Scientist: The target is an ATP-cone domain-containing protein, with this sequence: MPKTVIKKDGRKEPFIKEKIVVSAVKSGASVEVARDIAEKIEEHPKDEIKTLWIRKQVSDELKLHNPDWLKRWYSYDKNVKRLHKYGY

The starting nanobody is: QVKLEESGGGLVQAGGSLRLSCAASERDLEFSPMAWFRQAPGAEREFVAVISGLTGATYYADSVKGRFTISRDNAKVTVYLQMNNLKREDTAVYFCAVQEGGGYFGSDDDYDYWGQGTQVTVSS

Folding the sequences together gives this model.
């Protein structure tokens, strides 16, 4: 179970599941989806996990749990910024 | 080196069923989205289904909804595709893929690792 989060700059902070819940809700998740994501992250076997890994998990899950949002957002981004997305 | 190994392909009569498997060689892919794509002769590779590593959320191409079921076993880092009520148009090489970096789940350009493919042939 995670006890520590490793920040982008290498600093270590306590793992706080509620920060994940709040972040997911602010990104559009229902409370139920946000808690499920946070609980699954808490079940991770490592004691230390990276902030960037957490962000990717939340982003991937939000995309799958909100298919209309994913279609609309990705279609807009793909059509307008396709060339820059893969080369940046 | 990441290796994805598909199995379970073969010849099946229309209306039949087949189950594909794909195992990843690396434990650190256990939380990455895993997907199936397929490519018929002379066609571009097309998206079939994706499953998230964390919660197991799924998304399907319209052409396979209700007939195909994607699932995974995170302990084995393995994804499955149960294909029911197979049709001749389902004939293709089926590829397993993993999205480590992120992006659109329906685009093959957004997947980082690919298996070699397994042939599925549906006969009349």
């Amino acid at each position: 179970m995670p006890k520590t989060v490793i920040k982008k700059d290498g600093r270590k902070e306590p793992f706080i599941k509620e920060k994940i819940v709040v972040s997911a809700v602010k990104s559009g998740a229902s409370v139920e989806v946000a808690r499920d994501i946070a609980e699954k992250i808490e079940e991770h076997p490592k004691d230390e996990i990276k902030t960037l890994w957490i962000r990717k998990q939340v982003s991937d899950e939000l995309k799958l749990h909100n298919p209309d949002w994913l279609k609309r957002w990705y279609s807009y981004d793909k059509n307008v910024k396709r060339l820059h997305k893969y080369g940046y | 080196q990441v290796k994805l190994e598909e199995s379970g392909g073969g010849l099946v009569q229309a209306g039949g069923s087949l189950r594909l498997s794909c195992a990843a060689s690396e434990r650190d892919l256990e939380f990455s989205p895993m997907a199936w794509f397929r490519q018929a002769p002379g066609a571009e590779r097309e998206f079939v289904a994706v499953i998230s590593g964390l919660t197991g959320a799924t998304y399907y191409a319209d052409s396979v909804k209700g007939r195909f079921t994607i699932s995974r076993d995170n302990a084995k880092v393995t994804v499955y595709l149960q294909m029911n009520n197979l049709k001749r148009e389902d004939t293709a090489v089926y590829f397993c893929a993993v999205q480590e970096g992120g992006g659109y789940f329906g685009s093959d350009d957004d997947y980082d690792y690919w298996g070699q493919g397994t042939q599925v042939t549906v006969s009349s």

Colleague: All structures and changes in binding here are predictions, not measurements.

Scientist: Numbering sequentially along each chain, the first trial puts tyrosine in place of the nanobody's Pro33 in CDR1 and, in CDR3, aspartate in place of Glu100, arginine in place of Gly103 and proline in place of Phe105. What do the originals touch, and what happens?

Colleague: Pro33 rests on target Asp60, and Phe105 on target Asp60, Lys63 and Leu64. The backbones of Glu100 and Gly103 hydrogen-bond to target Lys56 and Lys63, respectively. Predicted affinity is lower, with no reliable pose to show why. The starting design remains the baseline.

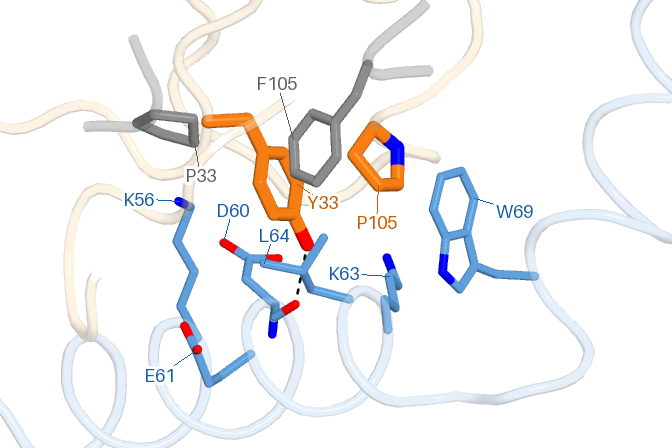
Tyrosine in place of Pro33 and proline in place of Phe105 near target Asp60, Lys63 and Leu64, with old side chains gray, new ones orange and target residues blue. Only one of the repeated predictions is pictured each time, with dashes for its possible hydrogen bonds; the text follows the consensus of the predictions, so the two can differ.

Scientist: What about serine in place of CDR1's Phe31, aspartate in place of both Leu54 and Glu100, and leucine in place of CDR2's Ala57?

Colleague: Phe31 lies against target His44 and Trp53, and Ala57 against target Leu64 and His65. Leu54, in CDR2, nestles among target Ile37, Lys40, Ile41 and Glu61. The variant is predicted to bind far more weakly. Its placement is uncertain, but losing two hydrophobic side chains may contribute.

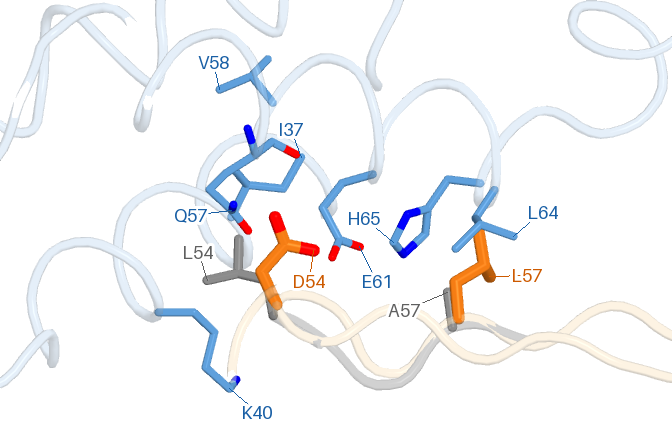
Aspartate in place of Leu54 and leucine in place of Ala57, overlaid on the earlier pose near target Ile37, Lys40 and Leu64.

Scientist: And valine in place of CDR2's Ser52, with glutamate in place of Tyr104, tyrosine in place of Asp109 and glutamate in place of Asp110 in CDR3?

Colleague: Only Ser52 has a steady contact, a hydrogen bond to target Glu61. The set is predicted to impair binding severely and yields no dependable pose. Valine lacks the hydroxyl for that bond, though the other substitutions could matter too.

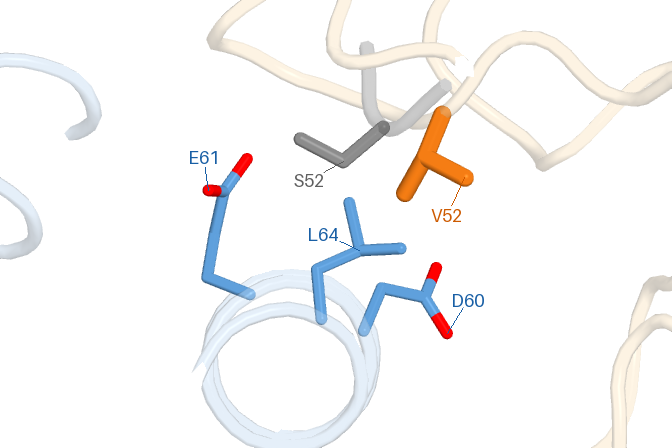
Valine in place of Ser52, near target Asp60, Glu61 and Leu64.

Scientist: How about tyrosine in place of Phe31, the ring against target His44 and Trp53?

Colleague: That is predicted to improve binding, and it becomes the baseline. Tyrosine keeps both contacts, so they don't explain the gain. Its hydroxyl may suit the partly polar surroundings.

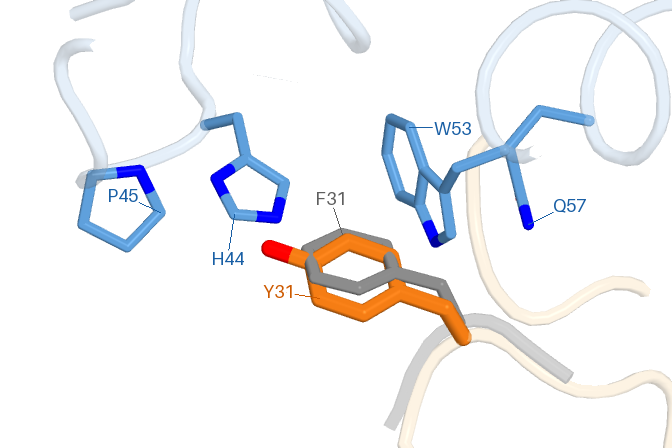
Tyrosine in place of Phe31, beside target His44 and Trp53.

Scientist: Leu54 touches target Ile37, Lys40, Ile41 and Glu61, all helical residues. What does proline in place of Leu54 do?

Colleague: Predicted affinity is much lower, and no convincing pose emerges. Proline probably cannot reach the isoleucines as leucine does, and it may distort CDR2.

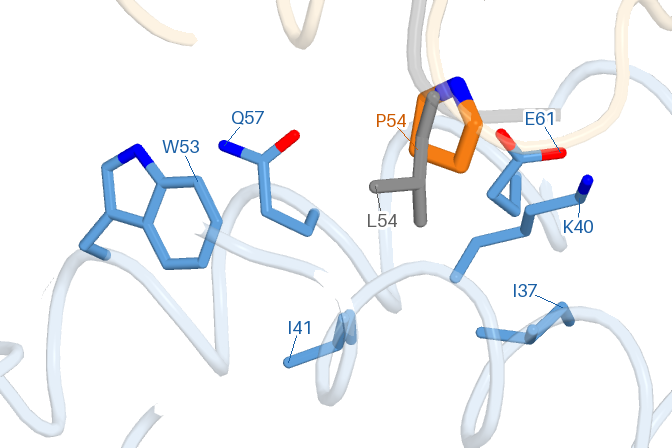
Proline in place of Leu54, near target Ile37, Lys40, Ile41 and Glu61.

Scientist: Suppose we combine phenylalanine in place of Tyr31, threonine in place of Ser52, valine in place of Ala57 and tyrosine in place of Phe105?

Colleague: In the baseline, Tyr31 meets target His44 and Trp53, Ser52 bonds to target Glu61, and Ala57 and Phe105 share target Leu64. The combination is predicted to be strongly deleterious. Yet most contacts survive: Thr52 keeps the bond and adds packing, Tyr105 hydrogen-bonds to the backbone of target Asp60, and Leu54 gains a backbone bond to target Glu61. The contacts leave this loss unexplained.

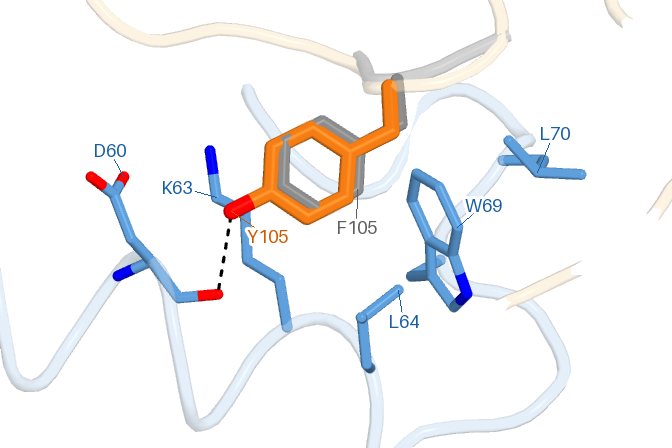
Tyrosine in place of Phe105, with the old binder overlaid on the new pose, near target Asp60, Lys63 and Leu64.

Scientist: What of methionine in place of CDR2's Val50, with tyrosine in place of Gln99, aspartate in place of Gly103 and tryptophan in place of Phe105 in CDR3?

Colleague: Val50 grazes target Leu64, and Gln99 grazes target Lys56, Asp60 and Lys63. Gly103 and Phe105 both engage that Lys63. Together they are predicted to diminish binding sharply. All four are larger, so crowding is plausible, but there is no trustworthy pose to check.

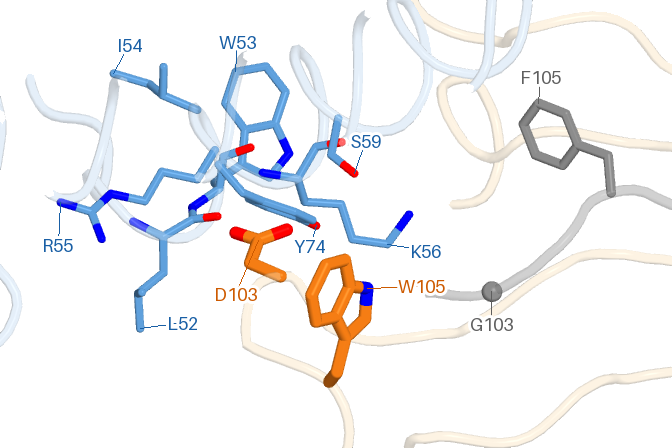
Tryptophan in place of Phe105 and aspartate in place of Gly103, overlaid on the earlier pose, with target Arg55, Lys56 and Ser59.

Scientist: Next, glutamate in place of Pro33, glycine in place of Ala57, methionine in place of CDR2's Thr58 and alanine in place of CDR3's Gly102?

Colleague: Pro33 sits on target Asp60 and Ala57 on target Leu64, while Thr58 only brushes that leucine and Gly102 target Lys56. This design is predicted to bind much more weakly. Its pose is unresolved, though Glu33 might be repelled by the target's aspartate.

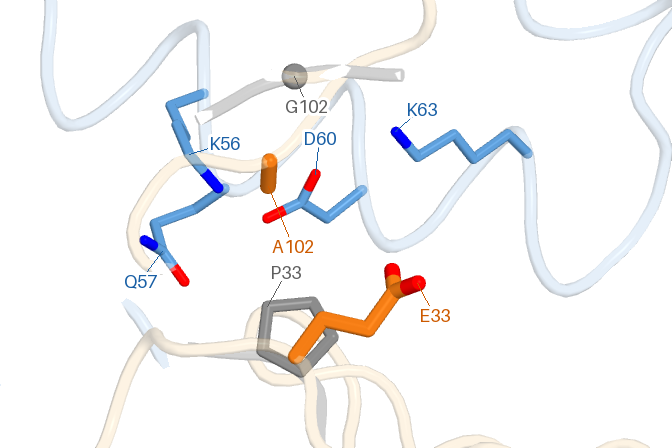
Alanine in place of Gly102 and glutamate in place of Pro33, overlaid on the earlier pose near target Lys56 and Asp60.

Scientist: Gln99 lightly touches target Lys56, Asp60 and Lys63. What about glutamate in place of Gln99, alone?

Colleague: It is predicted to impair binding greatly, leaving no reliable pose. Despite the two lysines, a negative charge may sit badly so near target Asp60, and glutamate also lacks the amide's hydrogen-bond donor.

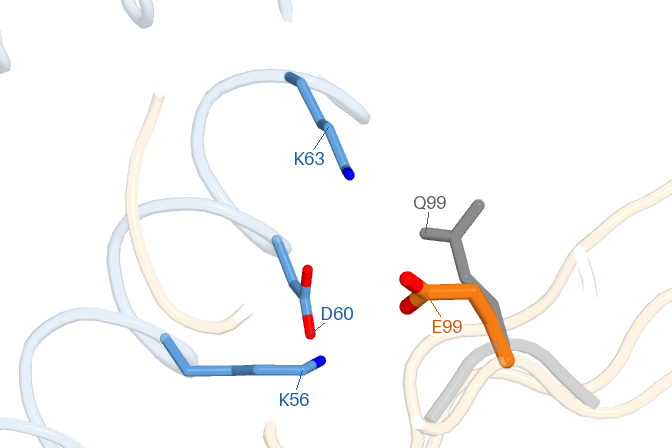
Glutamate in place of Gln99, overlaid on the earlier pose near target Lys56, Asp60 and Lys63.

Scientist: And proline in place of Ala57, which leans on target Leu64?

Colleague: Predicted affinity is far lower, without a credible pose. Proline restricts the backbone and removes its amide hydrogen, which CDR2 may not accommodate here.

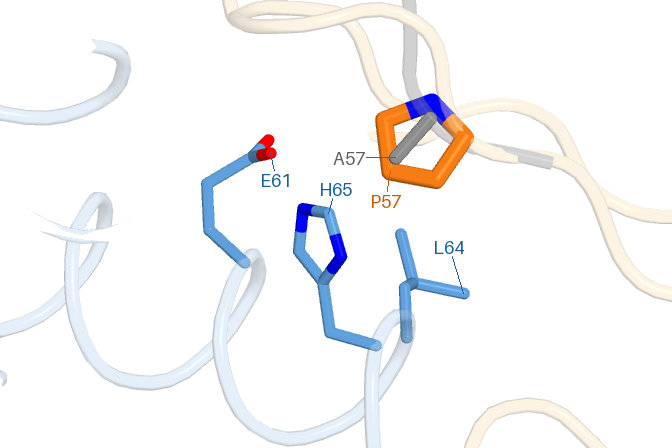
Proline in place of Ala57, near target Glu61, Leu64 and His65.

Scientist: How does the nanobody fare with methionine in place of Tyr31, isoleucine in place of Leu54, glutamine in place of CDR2's Tyr59 and leucine in place of Gly102?

Colleague: Tyr31 covers target His44 and Trp53, and Leu54 the target's isoleucine pair. Tyr59 and Gly102 just skim target Leu64 and Lys56, respectively. The set is predicted to be highly deleterious, and its placement is unclear. Losing the ring or reshaping residue 54 could each loosen the fit.

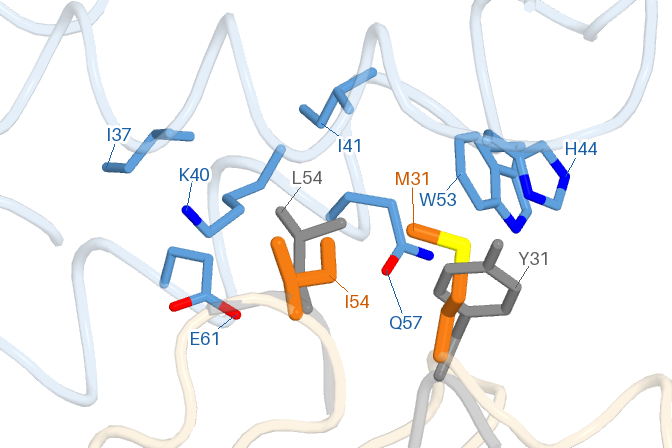
Isoleucine in place of Leu54 and methionine in place of Tyr31, near target Ile37, Ile41, His44 and Trp53.

Scientist: What about leucine in place of Pro33, phenylalanine in place of Gly102, aspartate in place of Tyr104 and tyrosine in place of Phe105?

Colleague: Pro33 contacts target Asp60, Gly102 hardly reaches target Lys56, Tyr104 has no steady partner, and Phe105 spans target Asp60, Lys63 and Leu64. The variant is predicted to bind more tightly and becomes the baseline. The pose shifts, and Phe102 lies against target Arg55, Lys56, Ser59 and Tyr88. Leu33 retains target Asp60, Asp104 brushes target Lys63, and Tyr105 rests on target Leu64. A ring against those long side chains could bury extra surface, but no substitution can be credited alone.

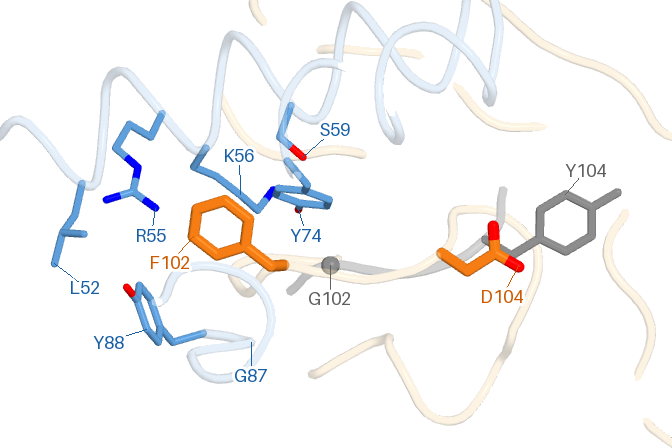
Phenylalanine in place of Gly102 and aspartate in place of Tyr104, with target Arg55, Lys56, Ser59 and Tyr88.

Scientist: Leu33 now sits against target Asp60. What happens with lysine in place of Leu33?

Colleague: It is predicted to diminish binding greatly. Lys33 forms salt bridges with target Asp60 and Glu61, and Asp104 forms one with target Lys63. However, Tyr31 and CDR2's Thr55 lose backbone bonds to target Gln57 and Glu61, respectively, and Leu54 leaves target Ile37. The new charge pairs apparently fail to repay those losses and the cost of shedding water.

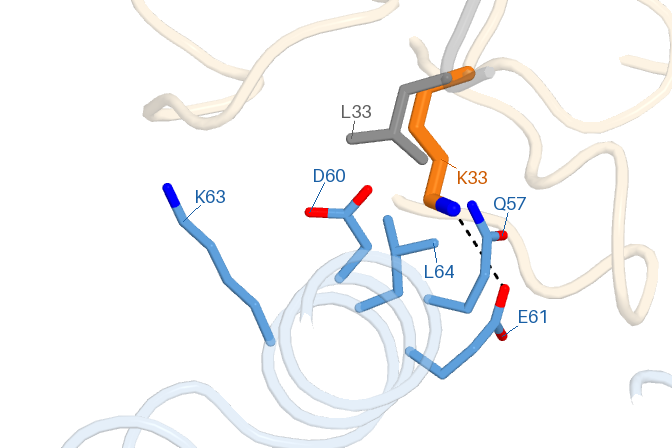
Lysine in place of Leu33, near target Asp60 and Glu61.

Scientist: And alanine in place of Leu54, still lodged among target Ile37, Lys40, Ile41 and Glu61?

Colleague: The nanobody is predicted to bind far more weakly, with no well-defined pose. Alanine is gentler on the backbone than proline, which suggests that leucine's hydrophobic bulk itself matters.

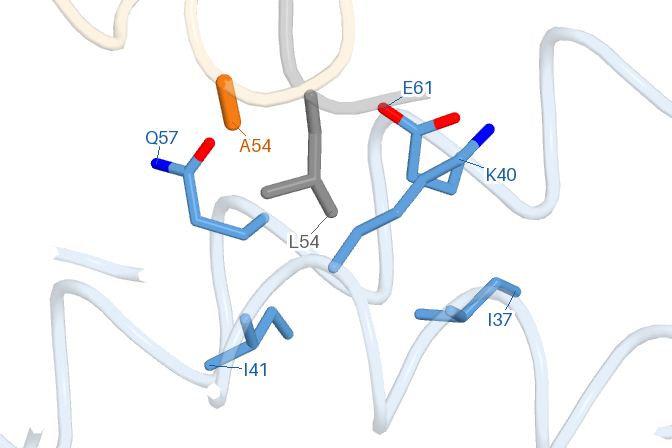
Alanine in place of Leu54, near target Ile37, Lys40 and Ile41.

Scientist: Consider valine in place of Leu54, asparagine in place of Thr55, isoleucine in place of Gln99 and tyrosine in place of Phe102. What follows?

Colleague: Leu54 and Thr55 share target Ile37, and Thr55 bonds to target Glu61 through backbone and side chain. Gln99 now hydrogen-bonds to target Lys56 and Lys63, and Phe102 reaches from target Arg55 to Tyr88. Predicted affinity is much lower, and the pose is uncertain. Valine's shorter reach and the loss of glutamine's amide are both possible causes.

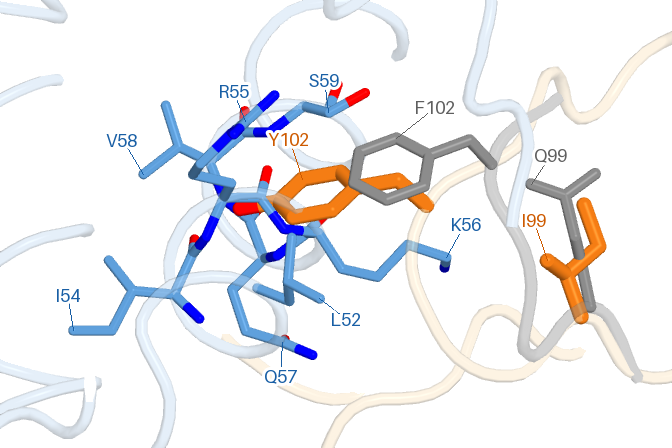
Tyrosine in place of Phe102 and isoleucine in place of Gln99, overlaid on the earlier pose near target Arg55, Lys56 and Ser59.

Scientist: What about isoleucine in place of both Leu33 and Leu54, serine in place of Thr55 and glycine in place of Phe102?

Colleague: These residues cover target Asp60, the target's Ile37 and Glu61 patch, and its Arg55 and Tyr88 patch. The set is predicted to impair binding heavily, with no dependable pose. Glycine removes the ring's packing, and even isoleucine may fit differently from leucine, but the effects can't be separated.

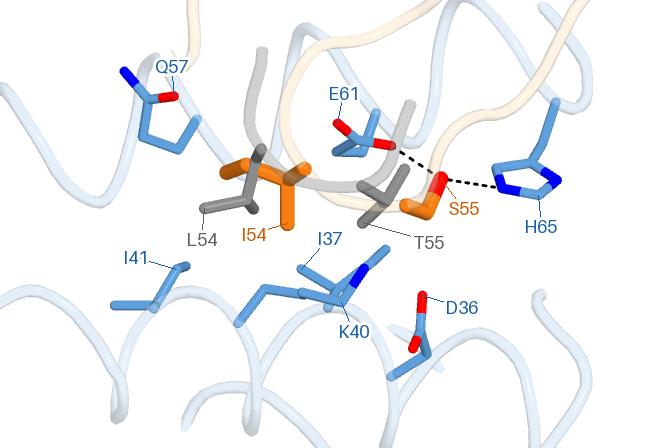
Isoleucine in place of Leu54 and serine in place of Thr55, near target Ile37, Lys40 and Glu61.

Scientist: And phenylalanine in place of Tyr31, valine in place of CDR3's Gly101, glutamate in place of Asp104 and arginine in place of Tyr105?

Colleague: Tyr31 contacts target His44, Trp53 and Gln57, and Gly101's backbone bonds to target Lys56. Asp104 grazes target Lys63, and Tyr105 touches target Leu64. The combination is predicted to be about neutral, so the baseline stands. Val101 keeps the backbone bond. Arg105 bonds to the backbone of target Lys63 and Leu64 and reaches target Pro67. Meanwhile, residues 31 and 55 lose their backbone bonds, and Leu54 loses target Ile37. Gains and losses may cancel.

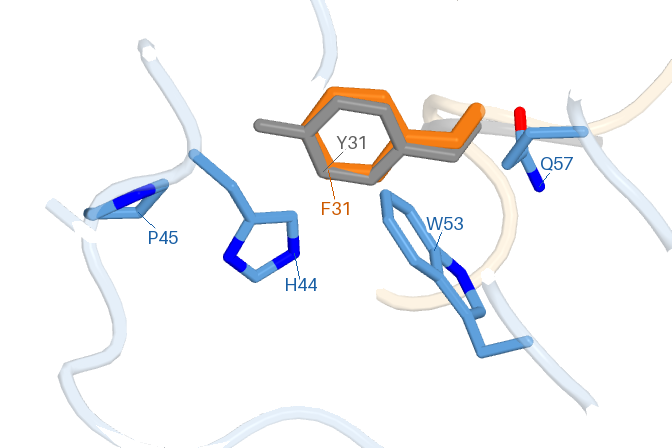
Phenylalanine in place of Tyr31, near target His44, Trp53 and Gln57.

Scientist: Glu100 now only skims target Lys56. What does valine in place of Glu100 do?

Colleague: Predicted affinity is essentially unchanged, and the baseline stays. Valine skims the same lysine, while Val50 settles against target Leu64. The charge at position 100 seems to contribute little.

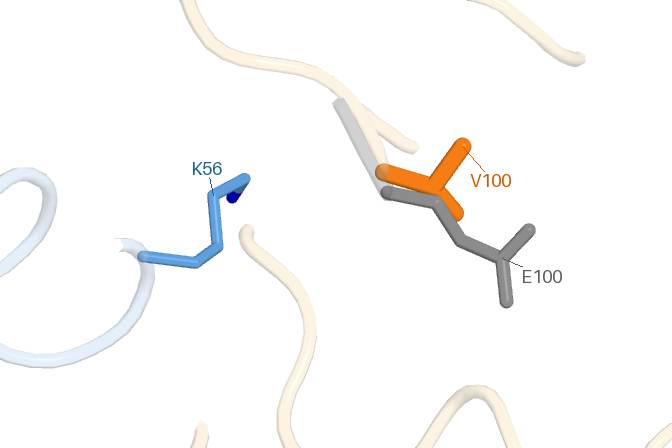
Valine in place of Glu100, beside target Lys56.

Scientist: Which design is best overall?

Colleague: The one carrying Tyr31, Leu33, Phe102, Asp104 and Tyr105. It is predicted to bind far more tightly than the starting design, with moderate confidence in the interface. Its sequence is: QVKLEESGGGLVQAGGSLRLSCAASERDLEYSLMAWFRQAPGAEREFVAVISGLTGATYYADSVKGRFTISRDNAKVTVYLQMNNLKREDTAVYFCAVQEGFGDYGSDDDYDYWGQGTQVTVSS

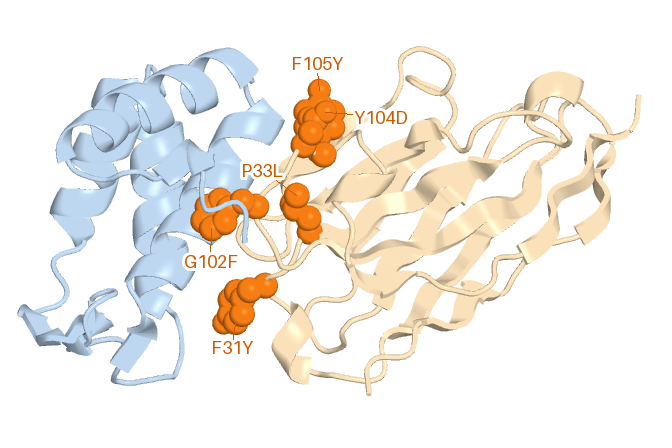
The whole final complex, with the target pale blue, the binder pale orange and side chains that differ from the start as orange spheres.

Scientist: So what does this target want from a binder?

Colleague: The predictions favor a close fit along its helices. In CDR1, that means an aromatic at 31, preferably tyrosine, against target His44 and Trp53, and an uncharged residue at 33 over target Asp60. In CDR2, they favor Leu54 against target Ile37 and Ile41, hydroxyls at 52 and 55 for target Glu61, and a small Ala57 beside target Leu64.

In CDR3, they favor neutral, polar Gln99 and backbone bonds from 101 and 103 to target Lys56 and Lys63. Phe102 against target Arg55 and Tyr88, and Tyr105 on target Leu64, are supported only as part of a group. Position 100 tolerates valine.

The predictions argue against shrinking Leu54, proline at 54 or 57, and adding lysine at 33 or glutamate at 99 merely because an opposite charge is nearby.